Changing a nanobody against a putative methylmalonyl-CoA epimerase

Target, a putative methylmalonyl-CoA epimerase: MNQIDHIAIAVFSIQKTARTFSNLFNWEFSDIEVLPNQGVKVSFASLGDLHIELIEPMSDHSTLHTFLIKRGEGLHHIALKSGDIQADLSQLGELGMQLIQKGAQNGANGKRIAFISPKETSGVLIELCEPLKGEKQEDA

Starting nanobody, numbered sequentially like the target: EVQLQASGGGLVQAGGSLRLSCAASRSISDFDAMGWYRQAPGKQRELVASILSDGRTIYPDSVKGRFAISRDNAENTVYLQMNSLKPEDTAVYYCNTKLDGVFEFWGQGTQVTVSS

Computed backbone of the complex, before any changes:
């Protein structure tokens, strides 16, 4: 949990924001992946070993849309790489963290993810992100 | 872990009223939104009412003016007042909370049946 996998930015439109970042910084964003069970669309830009994720609600009924209405566009979460997400969640529980969710769930590109409540981390929403089987970490 | 307990459903004549309650296991001032959804047989679950943490409310046109969502922070409870009920309001009603753009919790449904 000492390497950043991605930094996520909540936006109303991936297409608009990706164009802006491409024009300003020459970032290249991936094709949009739709995650119907999470109610979002996502796109990634690679900045070396770190990715920037844009997340957009699929509809006005998405949980992310409620977040955007309340808080506006901007930084949403920091994702940390986890070699074993179940072991890491267990370790956080032993350190006294009260976890909102009981386990990992499926995220983008088939990865396993879990979120830590920002109440435990000074207002920062933290994601744990487990790589796919057979995927190698950059420094391995 | 957020637990939601919905109650107040039942059988009512068209034109009648019902009030649904949703009690939360923790402070409701912590959530970004609380709301009510419904699902009739053979249909998709649809939003009925939502109340944001800043007090704003959201209703679809099908219930606007007939339904009212409210909350009582001291009781950790959200209410749905349903007036002028129609047979097409017959559905299972679910309460829901949303937090941090990624957390969503659902209560068990309560049946509302409106007879003609």
């Amino acid at each position: 949990m000492n390497q950043i996998d991605h930094i996520a930015i909540a936006v109303f439109s991936i297409q608009k924001t990706a164009r802006t970042f491409s024009n300003l910084f020459n970032w290249e964003f991936s094709d949009i992946e739709v995650l119907p069970n999470q109610g979002v669309k996502v796109s990634f830009a690679s900045l070396g070993d770190l990715h920037i994720e844009l997340i957009e609600p699929m509809s006005d009924h998405s949980t992310l849309h409620t977040f955007l209405i309340k808080r506006g566009e901007g930084l949403h979460h920091i994702a940390l790489k986890s070699g074993d997400i179940q072991a890491d969640l267990s370790q956080l529980g032993e350190l006294g963290m009260q976890l909102i969710q009981k386990g990992a769930q499926n995220g983008a590109n088939g990865k396993r993810i879990a979120f830590i409540s920002p109440k435990e981390t000074s207002g920062v929403l933290i994601e744990l992100c487990e790589p796919l089987k057979g995927e190698k970490q950059e420094d391995a | 872990e957020v637990q939601l307990q919905a109650s107040g459903g039942g059988l009512v004549q068209a034109g009648g009223s019902l009030r649904l309650s949703c009690a939360a296991s923790r402070s409701i001032s912590d959530f970004d939104a609380m709301g009510w959804y419904r699902q009739a047989p053979g249909k998709q679950r649809e939003l009925v009412a939502s109340i944001l943490s800043d007090g704003r409310t959201i209703y679809p046109d099908s219930v606007k003016g007939r339904f009212a969502i409210s909350r009582d922070n001291a009781e950790n409870t959200v209410y749905l007042q349903m007036n002028s009920l129609k047979p097409e309001d017959t559905a299972v009603y679910y309460c829901n909370t949303k937090l941090d753009g990624v957390f969503e919790f659902w209560g068990q449904g309560t049946q509302v049946t409106v007879s003609s």

All structures and binding effects here were computed by a model, and none were measured.

The first mutant was V102I, in CDR3 of the nanobody, where the valine sat against target F115 and L125. It was predicted to bind worse, so the starting design stayed as the parent sequence. The model could not place the mutant reliably. Isoleucine is only one carbon larger, so this hydrophobic spot may have had little room to spare.

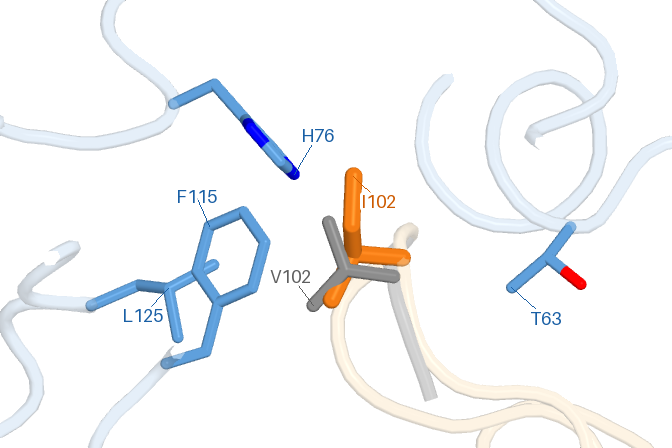
V102I near target F115 and L125, with the old side chain in gray, the new one in orange and target residues in blue. Dashes in these pictures mark polar contacts in a single prediction; the description keeps to bonds found in a majority of the models.

D100V/F103L altered two CDR3 residues. D100 had a salt bridge to target R71, a backbone hydrogen bond to H76 and contacts with P118 and L125, while F103 lay against target I100, Q101 and F115. The pair was inferior by the score and was dropped. No dependable pose emerged, and either the lost charge or the lost ring could have been responsible.

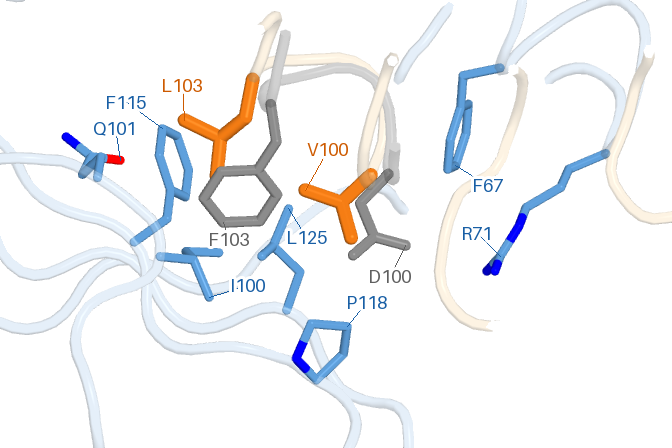
D100V/F103L with target R71, I100, Q101, F115, P118 and L125.

D100Y replaced the same aspartate, the partner of target R71, on its own. This change was predicted to improve binding and entered the parent sequence. The tyrosine kept the backbone bond to target H76 and rested on I100 and P118. Elsewhere, binder D30 settled against target K119, and binder R26 no longer sat near that like charge. The R71 salt bridge was evidently dispensable, probably because a large ring suited the mostly nonpolar surroundings.

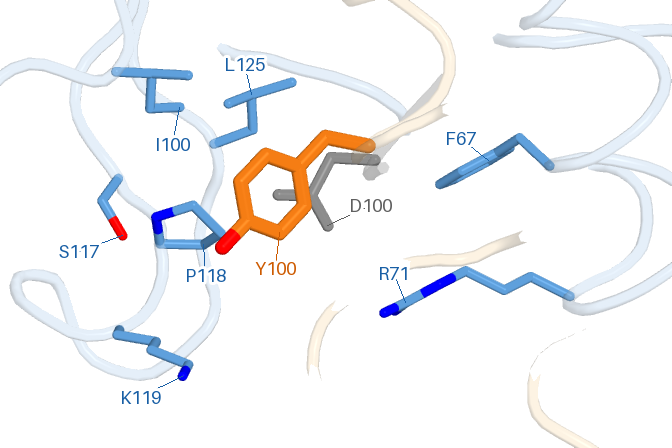
D100Y with target R71, I100, P118 and L125.

In CDR1, D30V replaced an aspartate that both touched target K119 and formed a salt bridge with it. The change was predicted to be damaging and was not kept. The binding mode became uncertain, plausibly because valine offered nothing to the lysine's positive charge.

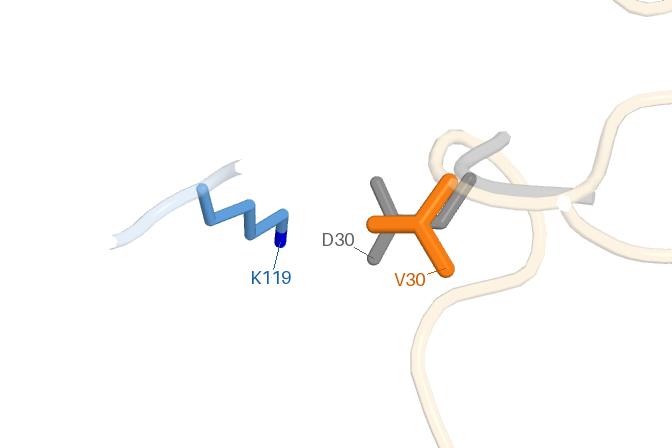
D30V beside target K119.

Back in CDR3, K98 contacted target T63 and donated a hydrogen bond to the backbone of H61. The K98V mutant was inferior to the parent sequence by the score. It gave no trustworthy complex, but a short, nonpolar side chain would be expected to lack both the reach and the hydrogen bonding that this polar patch seemed to favor.

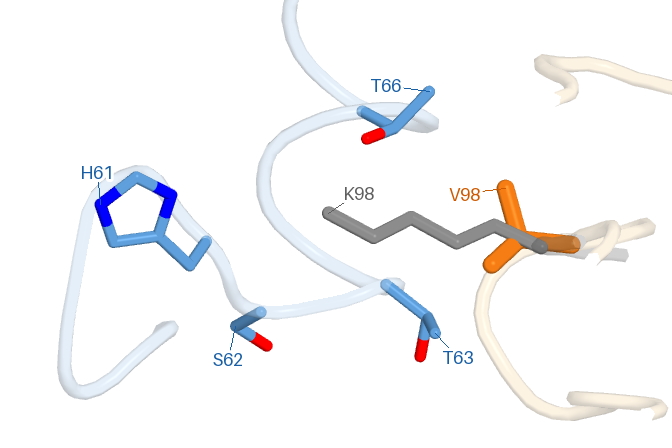
K98V with target H61, S62, T63 and T66.

L99N/Y100G changed binder L99, which only grazed target T63 and I100, along with the tyrosine that lay on target I100 and P118 and bonded to H76 through its backbone. The mutant was predicted to bind worse and was set aside without a clear pose. Glycine removed the ring and may have loosened the loop, though the asparagine could also have contributed.

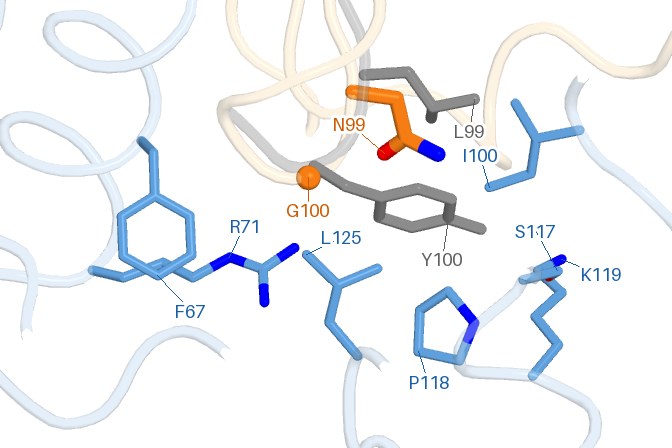
L99N/Y100G with target I100, S117, P118 and L125.

D32L put a leucine in place of the CDR1 aspartate that paired with target K70. It was predicted to impair binding severely, and the model found no convincing arrangement. Either the missing charge or the added hydrophobic bulk might have explained that.

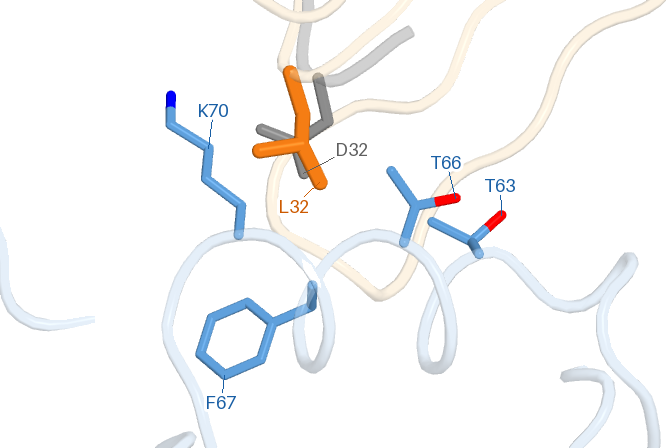
D32L with target T66, F67 and K70.

D32S swapped the same partner of target K70 for a small polar residue. This mutant was far inferior by the score too, again with no reliable pose, so D32 stayed. With both leucine and serine faring badly, the likelier common cause was loss of the carboxylate beside the lysine.

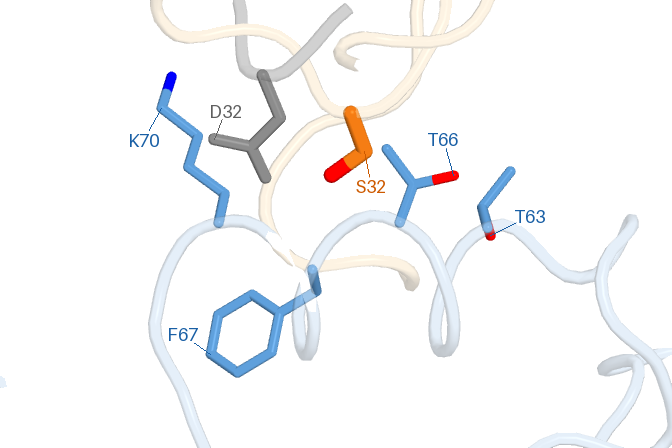
D32S with target T66, F67 and K70.

Y100F/F105Y took a hydroxyl off one CDR3 ring and added one to another. Y100 had contacted target H76, I100 and P118, and F105 had leaned on target I100. The combination was predicted to bind worse and was discarded. Yet F100 kept the tyrosine's contacts and added target L125, Y105 added a hydrogen bond to the backbone of target I100, and binder D32 gained a salt bridge to R71. The contacts did not explain the result, and neither change was tested alone.

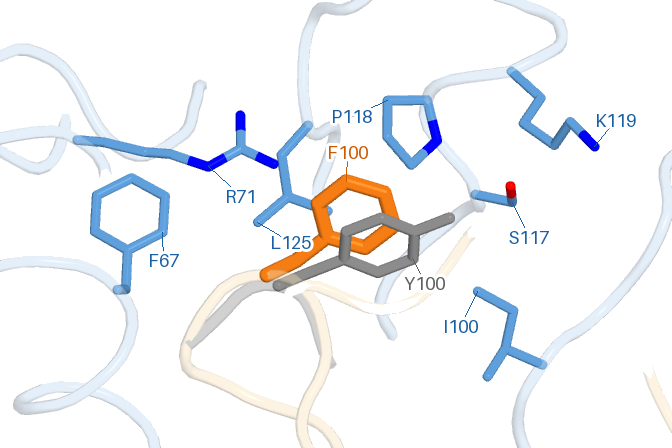
Y100F with target I100, P118 and L125.

E104Q neutralized a CDR3 glutamate that made only marginal contact with target T63. It was predicted to be highly damaging, and the glutamate was retained. The mutant could not be docked with confidence. So faint a contact hardly accounted for the effect, and the charge may instead have supported the loop's shape or the overall electrostatics.

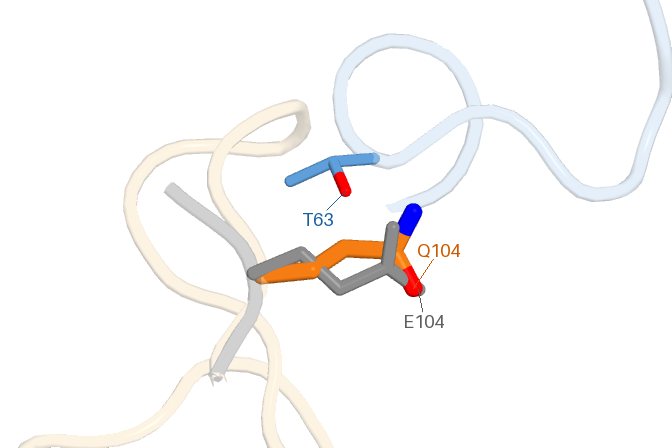
E104Q near target T63, with the mutant laid onto the pose of the parent sequence.

F103R exchanged the ring lying against target I100, Q101 and F115 for an arginine. Binding was predicted to be worse, and the change was left out. There was no firm pose to inspect, but a flexible, charged side chain was probably a poor substitute for an aromatic ring on this largely hydrophobic surface.

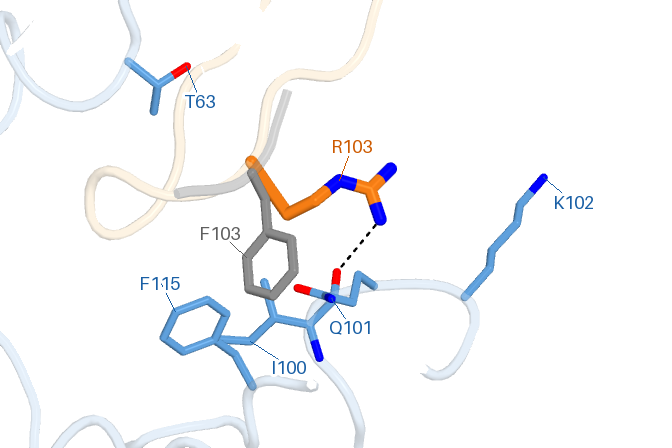
F103R with target I100, Q101, K102 and F115.

In CDR2, S53A removed a hydroxyl that hydrogen-bonded to target K70. The mutant was superior by the score and became the parent sequence. Alanine packed against K70 instead, and the CDR1 contacts shifted. Binder D30 gained a backbone hydrogen bond to K70 but stopped packing on K119, D32 traded its K70 salt bridge for contact with target T66, and R26 came near K119 again. A small nonpolar group may have suited the lysine's hydrocarbon stem. The result also suggested that the value of D32 went beyond a single salt bridge.

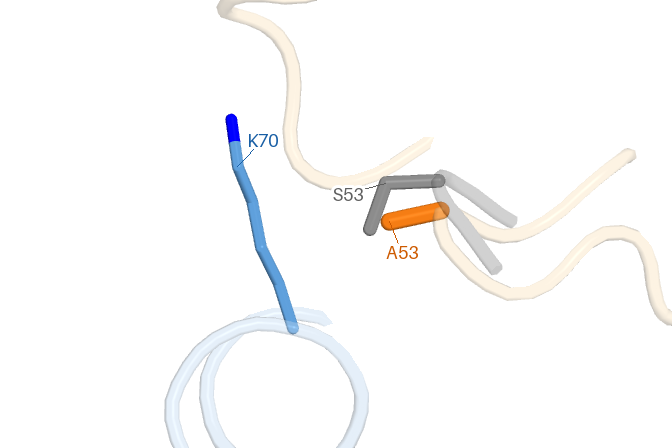
S53A beside target K70, with the previous binder laid onto the new pose.

S29E/K98H combined changes in CDR1 and CDR3. S29 had bonded to target K70 through its backbone, and K98 had reached target T63 and the backbone of H61. The pair was predicted to be advantageous, and both were carried forward. E29 kept the backbone bond, while H98 stayed on T63 and hydrogen-bonded to T66 in place of H61. Binder D32 regained its K70 salt bridge, and G101 formed a backbone bond to T63 as E104 lost a hydrogen bond to it. Histidine may have fitted these helical threonines well, and glutamate may have complemented the nearby positive charge, but their effects could not be separated.

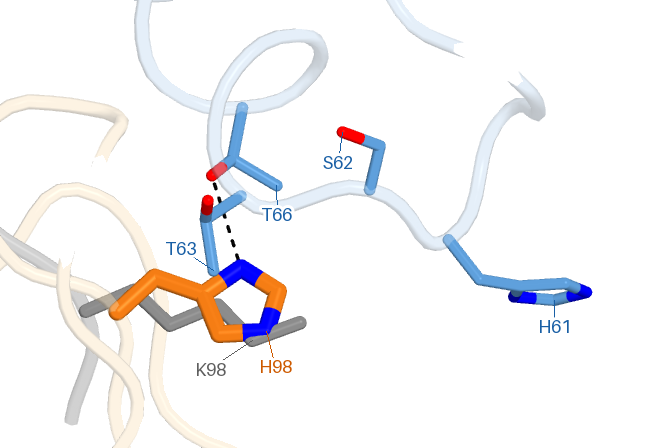
K98H with target H61, T63 and T66.

D30G/V102S trimmed two binder side chains. D30 had a salt bridge to target K119 and a backbone bond to K70, and V102 rested on target F115. The mutant was predicted to bind much worse and was rejected. Its placement was unresolved. Losing a charge pair and a hydrophobic contact together was a plausible cause, though the share of each was unknown.

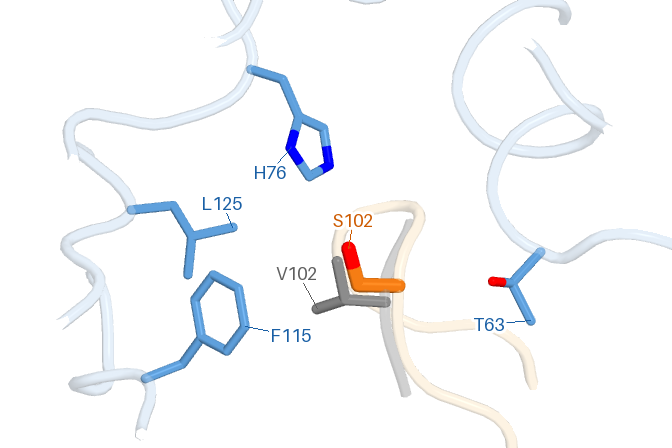
V102S with target F115 and L125.

F105M replaced the CDR3 ring that leaned on target I100. It was predicted to be tolerated, scoring about the same, and the parent sequence kept its phenylalanine. Methionine made the same contact. Binder D54 picked up target I69, while D32 lost its K70 salt bridge and E1 lost a backbone bond to target L99. Hydrophobic contact seemed to matter more here than aromaticity.

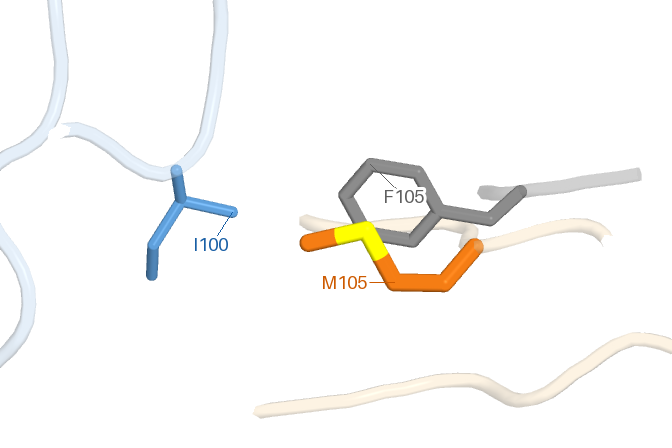
F105M beside target I100.

A33M/D54K changed a CDR1 alanine that touched target T66 and a CDR2 aspartate that just brushed target I69. Together they were predicted to improve binding, and both joined the parent sequence. M33 remained on T66, and K54 packed against target K70 despite their like charges. The longer side chains may have covered more of this helix, although neither change could be credited individually.

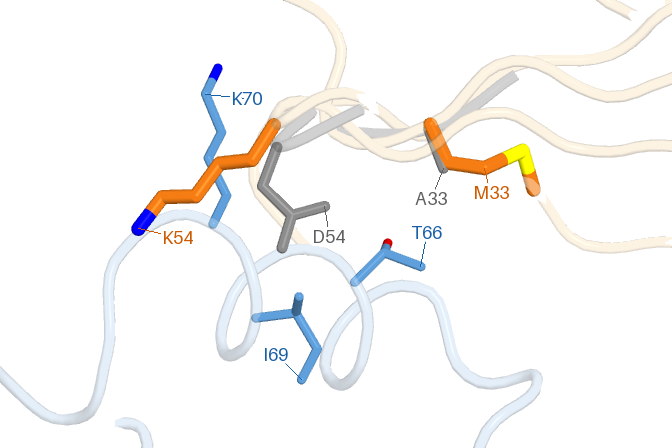
A33M/D54K with target T66, I69 and K70.

A53R put an arginine where the CDR2 alanine sat against target K70. By the score it was far inferior, so alanine stayed. The model did not settle on a pose. A spot that had accepted serine and preferred alanine probably lacked room for arginine, whose charge would also have been unwelcome near target K70 and R71.

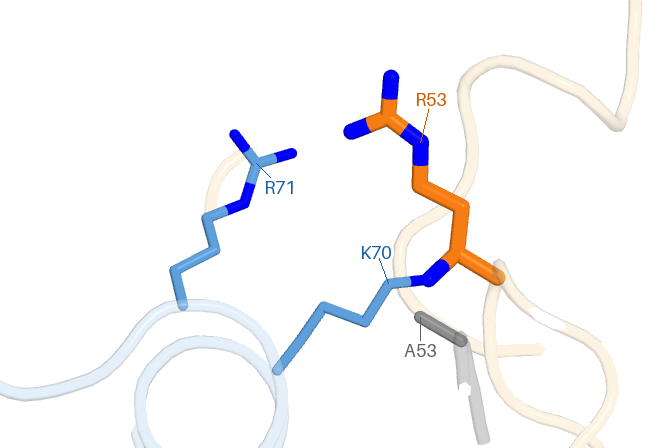
A53R with target K70 and R71.

L52H changed a CDR2 leucine in light contact with target T66 and I69. It was predicted to impair binding and was not adopted. Histidine only skimmed T66, and binder K54 lost its contact with target K70. The more polar ring may have sat less well near I69 and disturbed the neighboring loop residues.

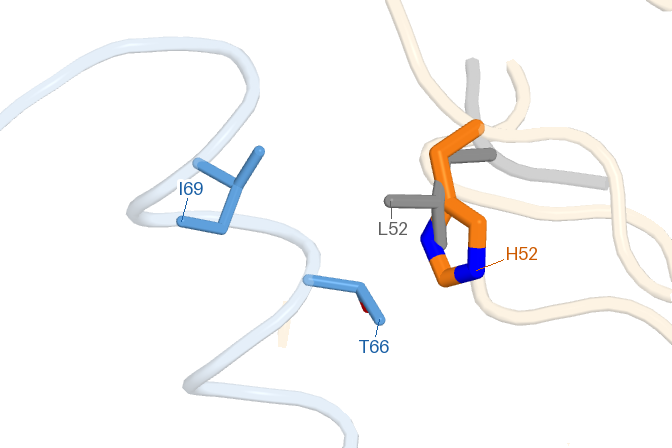
L52H with target T66 and I69.

The best design overall carried S29E/D32-preserving changes in all three loops, namely S29E/A33M/S53A/D54K/K98H/D100Y. It was far superior to the starting nanobody by the score, and its interface was predicted with confidence.

Its sequence was: EVQLQASGGGLVQAGGSLRLSCAASRSIEDFDMMGWYRQAPGKQRELVASILAKGRTIYPDSVKGRFAISRDNAENTVYLQMNSLKPEDTAVYYCNTHLYGVFEFWGQGTQVTVSS

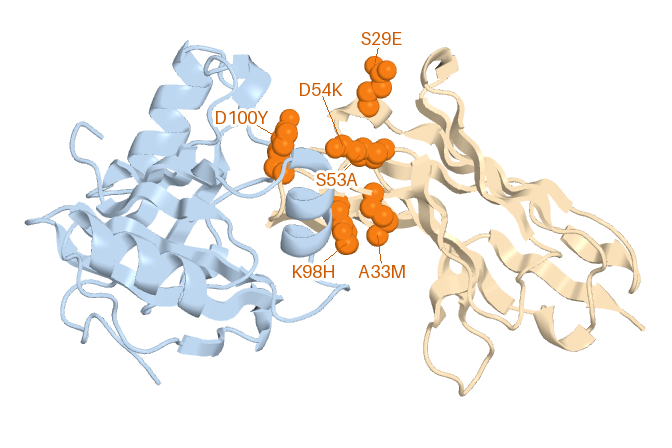
The whole final complex, with the target in pale blue, the binder in pale orange and the side chains that differ from the start as orange spheres.

Taken together, the predictions favored a binder that covered the target's hydrophobic patch of I100, F115, P118 and L125 with CDR3. That meant tyrosine at binder position 100, with its backbone bonded to target H76, valine at 102 and phenylalanine at 103. Position 105 accepted either phenylalanine or methionine. Binder E104 was also worth keeping, although its contacts did not show why.

Along the target's T63 to K70 stretch and at K119, the predictions favored aspartates at binder positions 30 and 32 facing the lysines, a small alanine at 53 against target K70, and leucine at 52. Position 98 appeared to need a side chain able to hydrogen-bond near the target threonines. H98 with E29, and M33 with K54, were supported only as pairs.

The changes to avoid, on these predictions, were removing the negative charge at binder 30, 32 or 104, putting arginine at 53 or 103, introducing valine at 98 or histidine at 52, and enlarging V102 even to isoleucine. Extra contacts in a modelled complex were not enough on their own to signal better predicted binding.